Interviewer: The target is a bacterial DUF86 domain-containing protein.

Target sequence: MSISERYRQILERIDQESDHLYEILPESTNKALRLVDIATEELQDLVDSVGEIPQFQLEAKLSPVLLDAHGYLDRARVMLEKDGHQRAVDIIWELEQGIYRLLNDL

Starting binder: DEDEDEEDEEEEEEELLELFVEELLSSAVSSFLKRLIAELFRAFKEGDPPGAEFFFEALRQIKRVKAHSSDKEEKKLARALKSELRRLYRRKKN

A model of the two together, with the target as the first chain:
Amino acid sequence: MSISERYRQILERIDQESDHLYEILPESTNKALRLVDIATEELQDLVDSVGEIPQFQLEAKLSPVLLDAHGYLDRARVMLEKDGHQRAVDIIWELEQGIYRLLNDL
Amino acid sequence: DEDEDEEDEEEEEEELLELFVEELLSSAVSSFLKRLIAELFRAFKEGDPPGAEFFFEALRQIKRVKAHSSDKEEKKLARALKSELRRLYRRKKN
């Protein structure tokens, strides 16, 4: 599977899990949900051009975007953990691991 | 009472937004996306965020558009509308 296909799969998974987070989390967690949405939007900004990035530029172009998204997800996870939303924490942690695996293969 | 520059900028911004919405509504996209754009624009102008029933139904319909569309521009629009829908929903949830 190409790097661009893996990037699109990660984004699709984050977007789907965001819908699920909206189903299971109360309004009091909207600040954390905002952070997850920012991560999604950061990844979406590149999704339509990621397949056109030459191989030698993949790390330089993708790493900052993936790291930013990871950081937003991690901040959301920490906030939700403090509030005791463990199911959401586990979901976000898995998303972070997906980003980390892609970062390691750049 | 000489705020004409600020008032003119707000009027120009609103006019540009209305032209943008008109352009989106005239584009060759699905009738569902056109209706969603109109509903979100009304919610934005009235300051009245979507309720939970509308929000989750809209999410389901956006997912269907993404699954059935072969048009890259329609998919981009669906993503943008989903982002705006989420943002509005987070502001004033009942």

All structures and binding effects here are computed, not measured.

The first round puts Arg90Leu/Lys93Arg into the binder. What happens?

Designer: This is a better predicted binder and becomes the incumbent. Arg90 sits in the binder's fourth helix against the target's Tyr22, Asn30, Leu33 and Arg34. Leucine keeps that packing, gives up a hydrogen bond to Tyr22 and a salt bridge to Asp37, and removes a positive charge beside Arg34, though binder Arg87 now lies near it. Arg93 adds hydrogen bonds to the target's Asn30 and the backbone of Leu25 and Pro26. Either substitution could explain the gain.

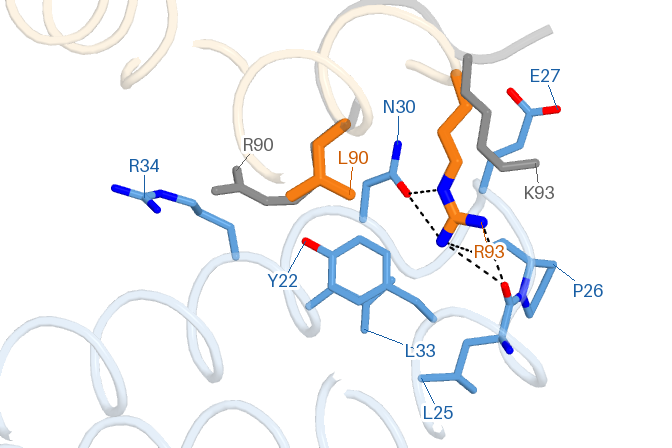
Arg90Leu/Lys93Arg near target Tyr22, Pro26, Asn30 and Arg34, with old side chains gray, new ones orange and target residues blue. Dashes in these pictures mark polar contacts in a single prediction; the text counts only contacts that most of the models share.

Interviewer: What about Phe56Ile/Arg87Gln?

Designer: It is predicted to be strongly deleterious, with no reliable placement on the target. In the incumbent, Phe56 of the third helix rests on target Tyr22 and Glu23, while Arg87 pairs with target Glu41. Losing the ring and the salt bridge may outweigh any relief from repulsion by Arg34.

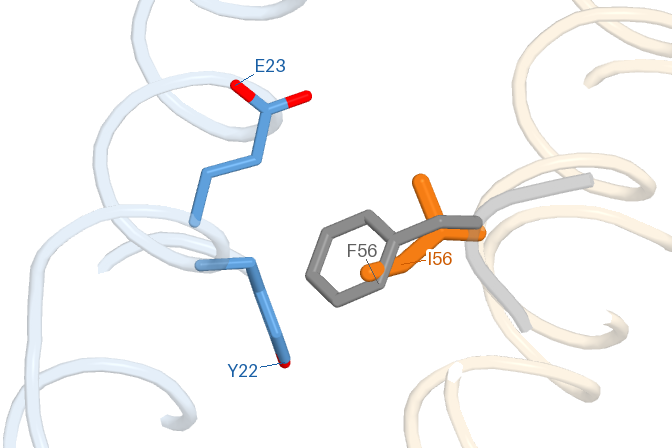
Phe56Ile beside target Tyr22 and Glu23.

Interviewer: And Lys76Asn/Arg86Leu?

Designer: That gives a much poorer predicted binder, whose position is uncertain. Arg86 forms salt bridges with the target's Asp15, Asp19 and Asp37 and hydrogen-bonds to its Ser18. Leucine can do neither, which I suspect matters more than disturbing Lys76's contact with target Asp48.

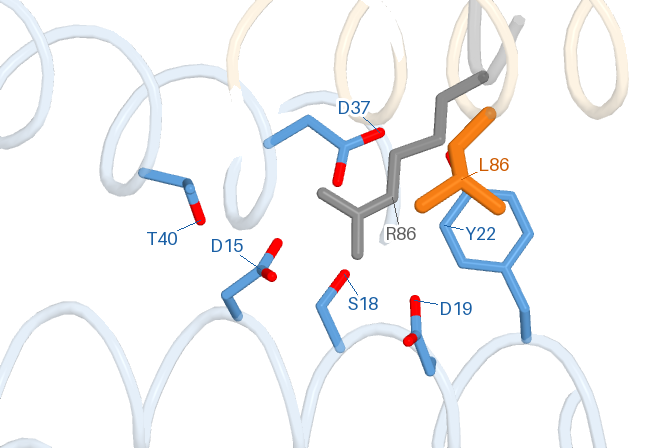
Arg86Leu laid onto the earlier pose, near target Asp15, Ser18, Asp19 and Asp37.

Interviewer: How does Lys72Glu/Arg79Lys/Arg86Glu fare?

Designer: Predicted binding falls sharply, and no dependable complex emerges. Glu86 would face those same three aspartates, so repulsion is a likely cause. Position 72 also turns negative near target Asp48, the salt-bridge partner of Arg79.

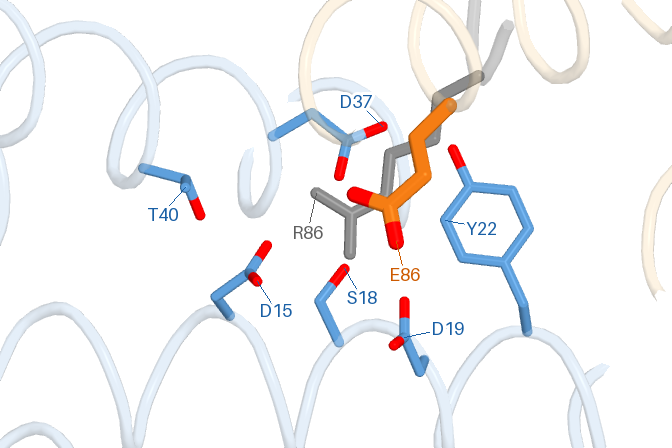
Arg86Glu laid onto the earlier pose, near target Asp15, Asp19 and Asp37.

Interviewer: Next is Arg79Tyr/Arg87Met.

Designer: The pair is predicted to be highly deleterious. The binder docks differently, and neither new residue keeps a lasting hold on the target. Removing the salt bridges to target Asp48 and Glu41 together may leave the original arrangement too little support.

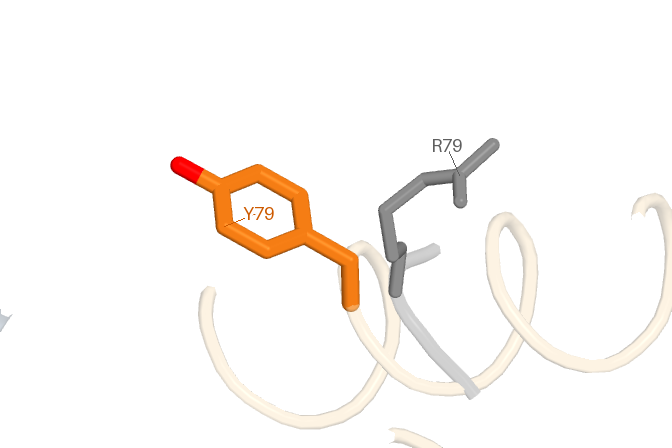
Arg79Tyr with the old binder laid onto the new pose, and no target residue close enough to draw.

Interviewer: What comes of Asp1Gln/Tyr89Glu/Leu90Val?

Designer: A far poorer predicted binder, without a trustworthy pose. Binder Asp1 makes no lasting target contact, but Tyr89 and Leu90 both lie against target Tyr22. Swapping a ring for a charge and shortening its neighbor plausibly strips away that nonpolar cover.

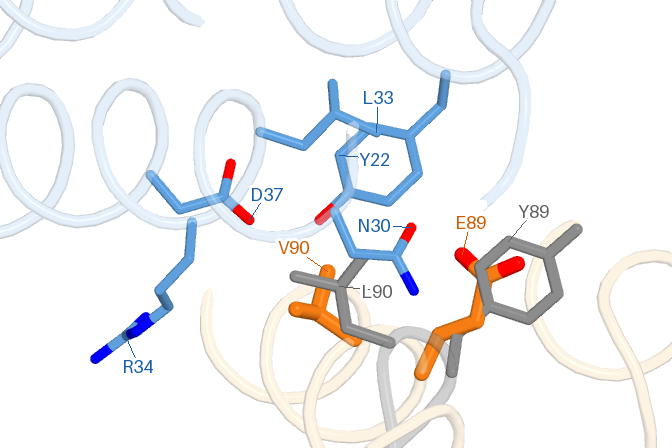
Leu90Val/Tyr89Glu laid onto the earlier pose, near target Tyr22, Asn30, Leu33 and Arg34.

Interviewer: Does Phe56Tyr/Arg79Gln change the picture?

Designer: It is predicted to be very deleterious, and the binder cannot be placed with confidence. Tyrosine adds a hydroxyl to the ring that meets target Tyr22 and Glu23, while glutamine lacks the charge to pair with target Asp48. I cannot separate their effects.

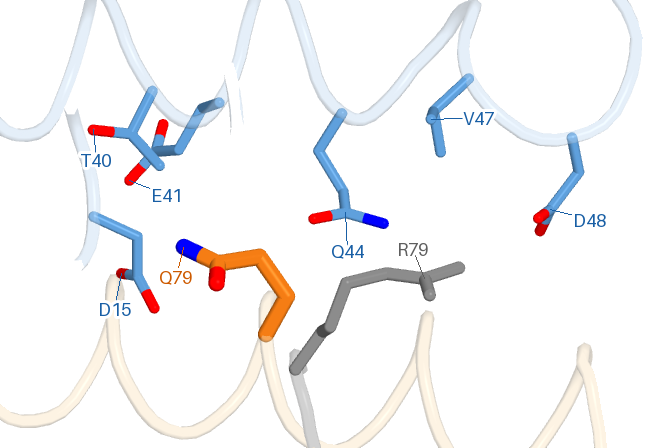
Arg79Gln near target Glu41, Gln44 and Asp48.

Interviewer: Then Glu4Val/Leu90Ile/Arg93Lys?

Designer: This is a much poorer predicted binder. The pose shifts: Lys93 pairs with target Asp45, Ile90 only grazes it, and binder Phe55 and Phe56 leave target Tyr22. Position 4 stays off the interface. Isoleucine branches nearer the backbone than leucine and may fit badly, but Arg93's hydrogen bonds disappear too.

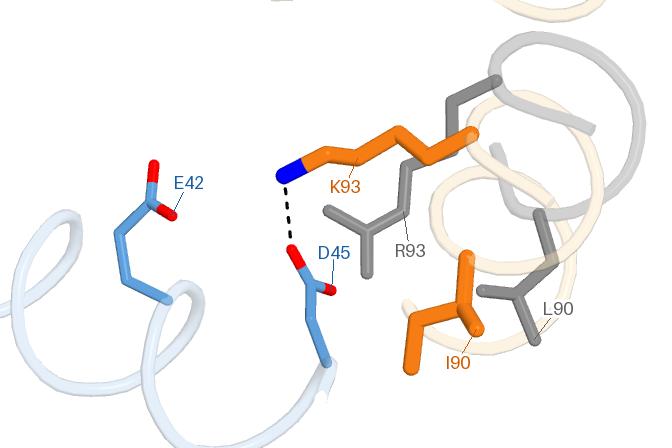
Arg93Lys/Leu90Ile with the old binder laid onto the new pose, near target Glu42 and Asp45.

Interviewer: What do the predictions say about Glu4Asp/Lys72His/Tyr89His?

Designer: The combination is predicted to be severely deleterious, leaving the binding mode unresolved. In the incumbent, Glu4 has no regular target partner and Lys72 merely brushes target Asp48. That points toward position 89, where the smaller, more polar histidine may cover target Tyr22 less well.

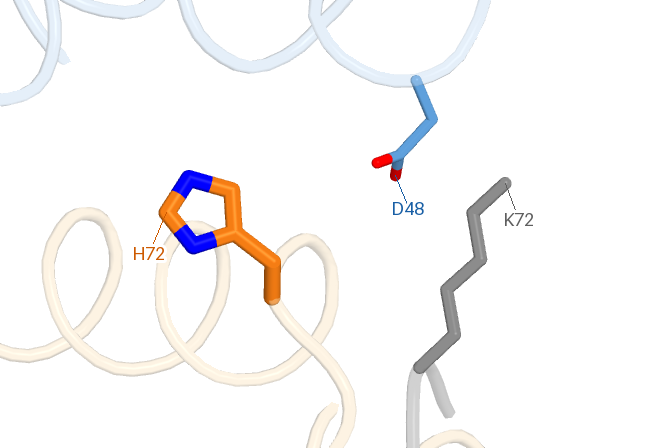
Lys72His laid onto the earlier pose, beside target Asp48.

Interviewer: How about Arg79Phe/Ser83Gln/Arg86Lys?

Designer: These are predicted to be beneficial, and all three join Leu90 and Arg93 in the new incumbent. Phe79 trades the salt bridge with target Asp48 for broader packing along Thr40, Glu41 and Gln44, while binder Lys76 now pairs with Asp48. Gln83, longer than serine, hydrogen-bonds to target Glu41. Lys86 lets go of target Asp15 but retains Ser18, Asp19 and Asp37. Arg93 loses touch with target Asn30. The charge at 86 survives while neighboring contacts grow, which may explain the result, though no substitution is isolated.

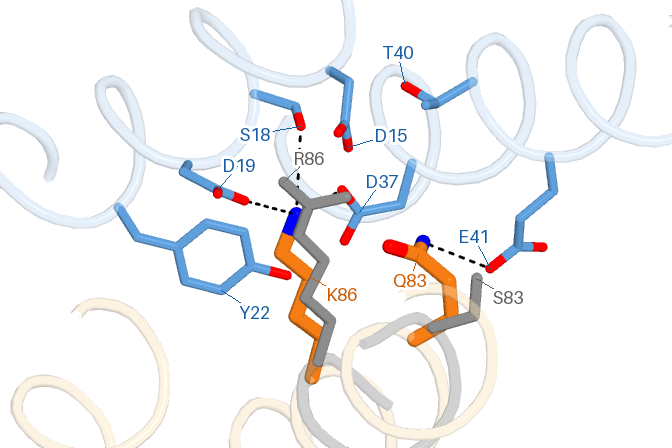
Arg86Lys/Ser83Gln near target Ser18, Asp19, Asp37 and Glu41.

Interviewer: What follows from Leu16Ser/Lys34Leu/Phe56Leu?

Designer: A poorer predicted binder. Leu56 still meets target Tyr22 and Glu23, perhaps less fully than a flat ring. Binder positions 16 and 34, in the first and second helices, lie off the interface but could affect the fold. Arg93 also loses both hydrogen bonds to the target backbone.

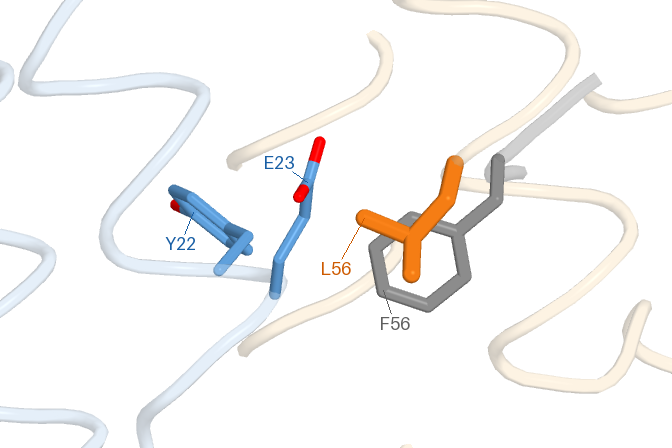
Phe56Leu beside target Tyr22 and Glu23.

Interviewer: And Lys72Arg/Phe79Lys/Arg93Ile?

Designer: Together they are predicted to be strongly deleterious. Arg72 fails to keep the salt bridge that Lys72 now makes with target Asp48. Lys79 retains only Gln44 of the ring's three target partners, and Gln83 loses its hydrogen bond to Glu41. Ile93, whose side chain cannot hydrogen-bond, leaves the target's Leu25 to Glu27 loop. The interface seems to loosen at both ends.

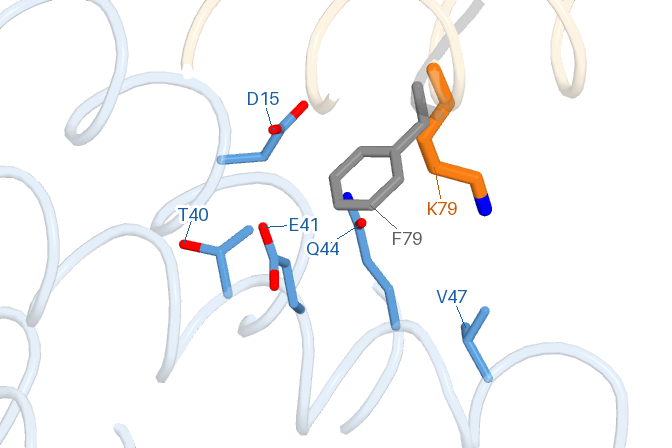
Phe79Lys near target Thr40, Glu41 and Gln44.

Interviewer: What is the effect of Arg42Glu/Leu77Thr?

Designer: The result is a poorer predicted binder. Neither position has a consistent target contact, before or after, and Arg93 just exchanges a hydrogen bond to target Leu25 for one to Asn30. The contacts do not explain the decline; threonine's weaker preference for helices might contribute.

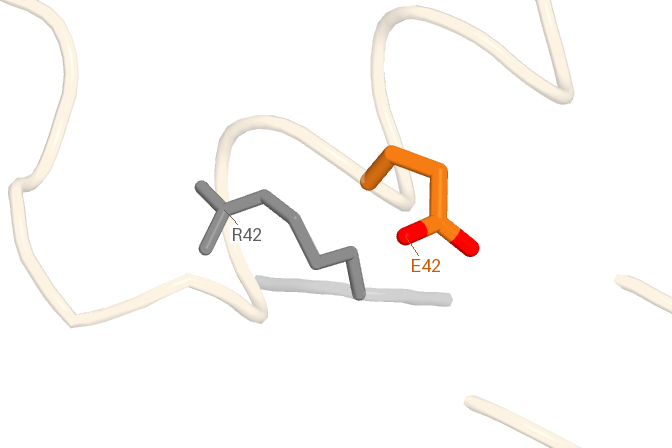
Arg42Glu, with no target residue close enough to draw.

Interviewer: Now Gln83Asn/Lys86Tyr/Leu90Met.

Designer: That is predicted to be highly deleterious, with no convincing docking arrangement. Asparagine may be too short to reach target Glu41, and methionine changes the shape presented to Leu33. Tyrosine removes the positive charge between target Asp19 and Asp37. Every variant lacking that charge fares badly, although each carries other substitutions.

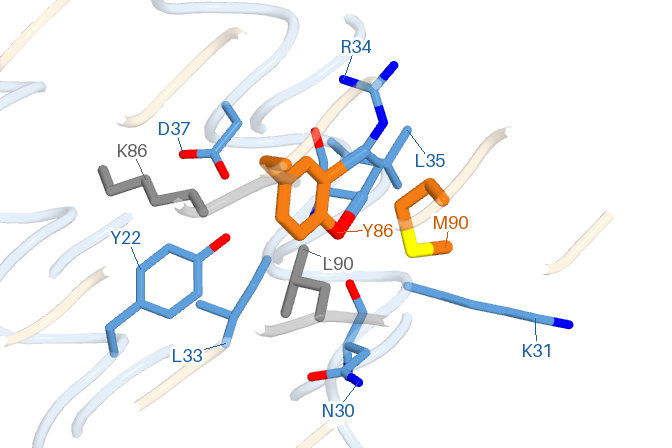
Lys86Tyr/Leu90Met near target Tyr22, Leu33, Arg34 and Asp37.

Interviewer: Where does Phe56Leu/Arg60Lys land?

Designer: It is a poorer predicted binder than the incumbent. Position 60 stays clear of the target, and Leu56 keeps the same partners, Tyr22 and Glu23. A smaller packing surface is a reasonable guess, but Lys60 cannot be excluded.

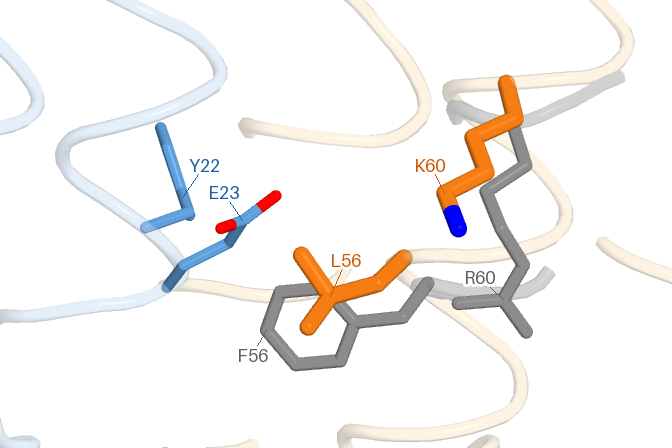
Phe56Leu/Arg60Lys, with target Tyr22 and Glu23.

Interviewer: And Phe56Leu/Phe79Gln/Asn94His?

Designer: This set is predicted to be deleterious. Gln79 gains a hydrogen bond to target Asp15 but stops covering Thr40 and Glu41. Binder Gln83 and Arg93 lose hydrogen bonds to target Glu41 and Leu25, respectively. Leu56 keeps its partners, and the terminal residue still only skims target Asn30. The new polar contact apparently cannot offset the losses.

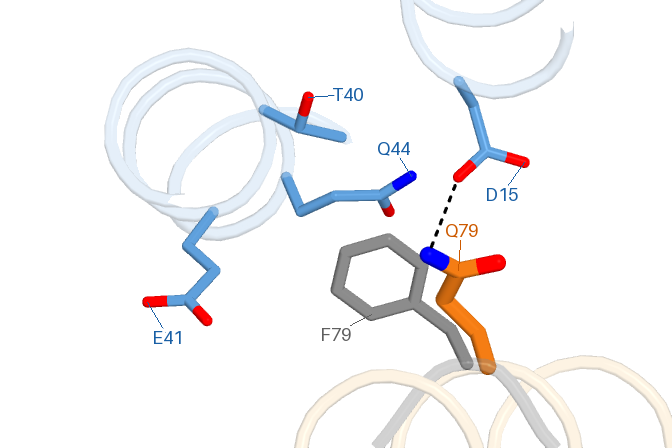
Phe79Gln near target Asp15, Thr40, Glu41 and Gln44.

Interviewer: What about Arg60Lys/Lys63Gln?

Designer: It makes a poorer predicted binder. Gln63 comes into faint contact with target Asp15 and Asp19, and Lys86 no longer packs against target Asp37. Less positive charge near this acidic patch might matter, but the contacts give no clear explanation.

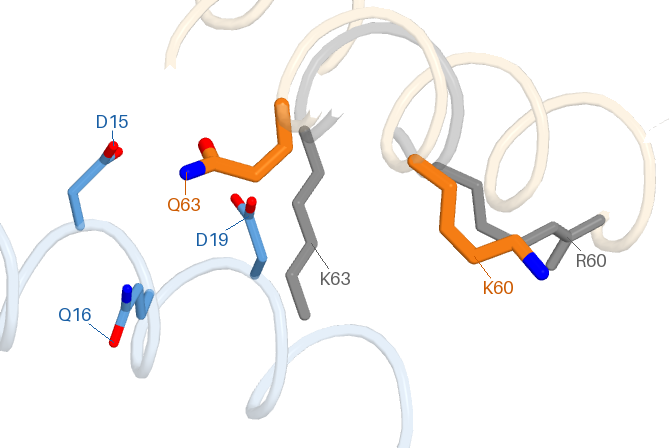
Lys63Gln/Arg60Lys, with target Asp15, Gln16 and Asp19.

Interviewer: Which design comes out best overall?

Designer: The one carrying Arg79Phe/Ser83Gln/Arg86Lys/Arg90Leu/Lys93Arg. It is a far better predicted binder than the start, and its interface is modelled with confidence.

Final binder: DEDEDEEDEEEEEEELLELFVEELLSSAVSSFLKRLIAELFRAFKEGDPPGAEFFFEALRQIKRVKAHSSDKEEKKLAFALKQELKRLYLRKRN

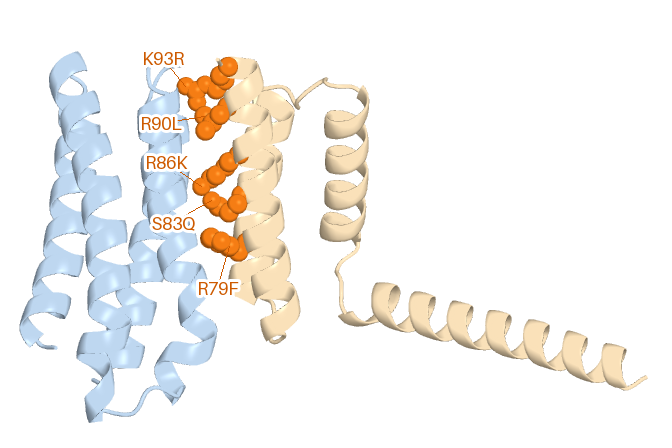
The final complex, with the target pale blue, the binder pale orange and side chains that differ from the start as orange spheres.

Interviewer: So what does this target want from a binder?

Designer: The predictions favor nonpolar packing combined with well-placed positive charges, mostly on the binder's fourth helix. Binder Phe55, Phe56, Tyr89 and Leu90 surround target Tyr22, with Leu90 also reaching Leu33. Phe79 covers target Thr40, Glu41 and Gln44.

The target's Asp15, Asp19 and Asp37 suit lysine or arginine at binder position 86, supported by Lys66 and Lys82, while Lys72 and Lys76 meet target Asp48. Gln83 supplies a hydrogen bond to target Glu41, and Arg93 reaches the backbone of the target's loop.

The predictions disfavor a neutral or acidic residue at 86, replacing the rings at 56 and 89 or the leucine at 90, and exchanging Phe79 for lysine or glutamine. Even substitutions away from the interface can carry a predicted cost. Since every round combines substitutions, each single-position preference remains an inference.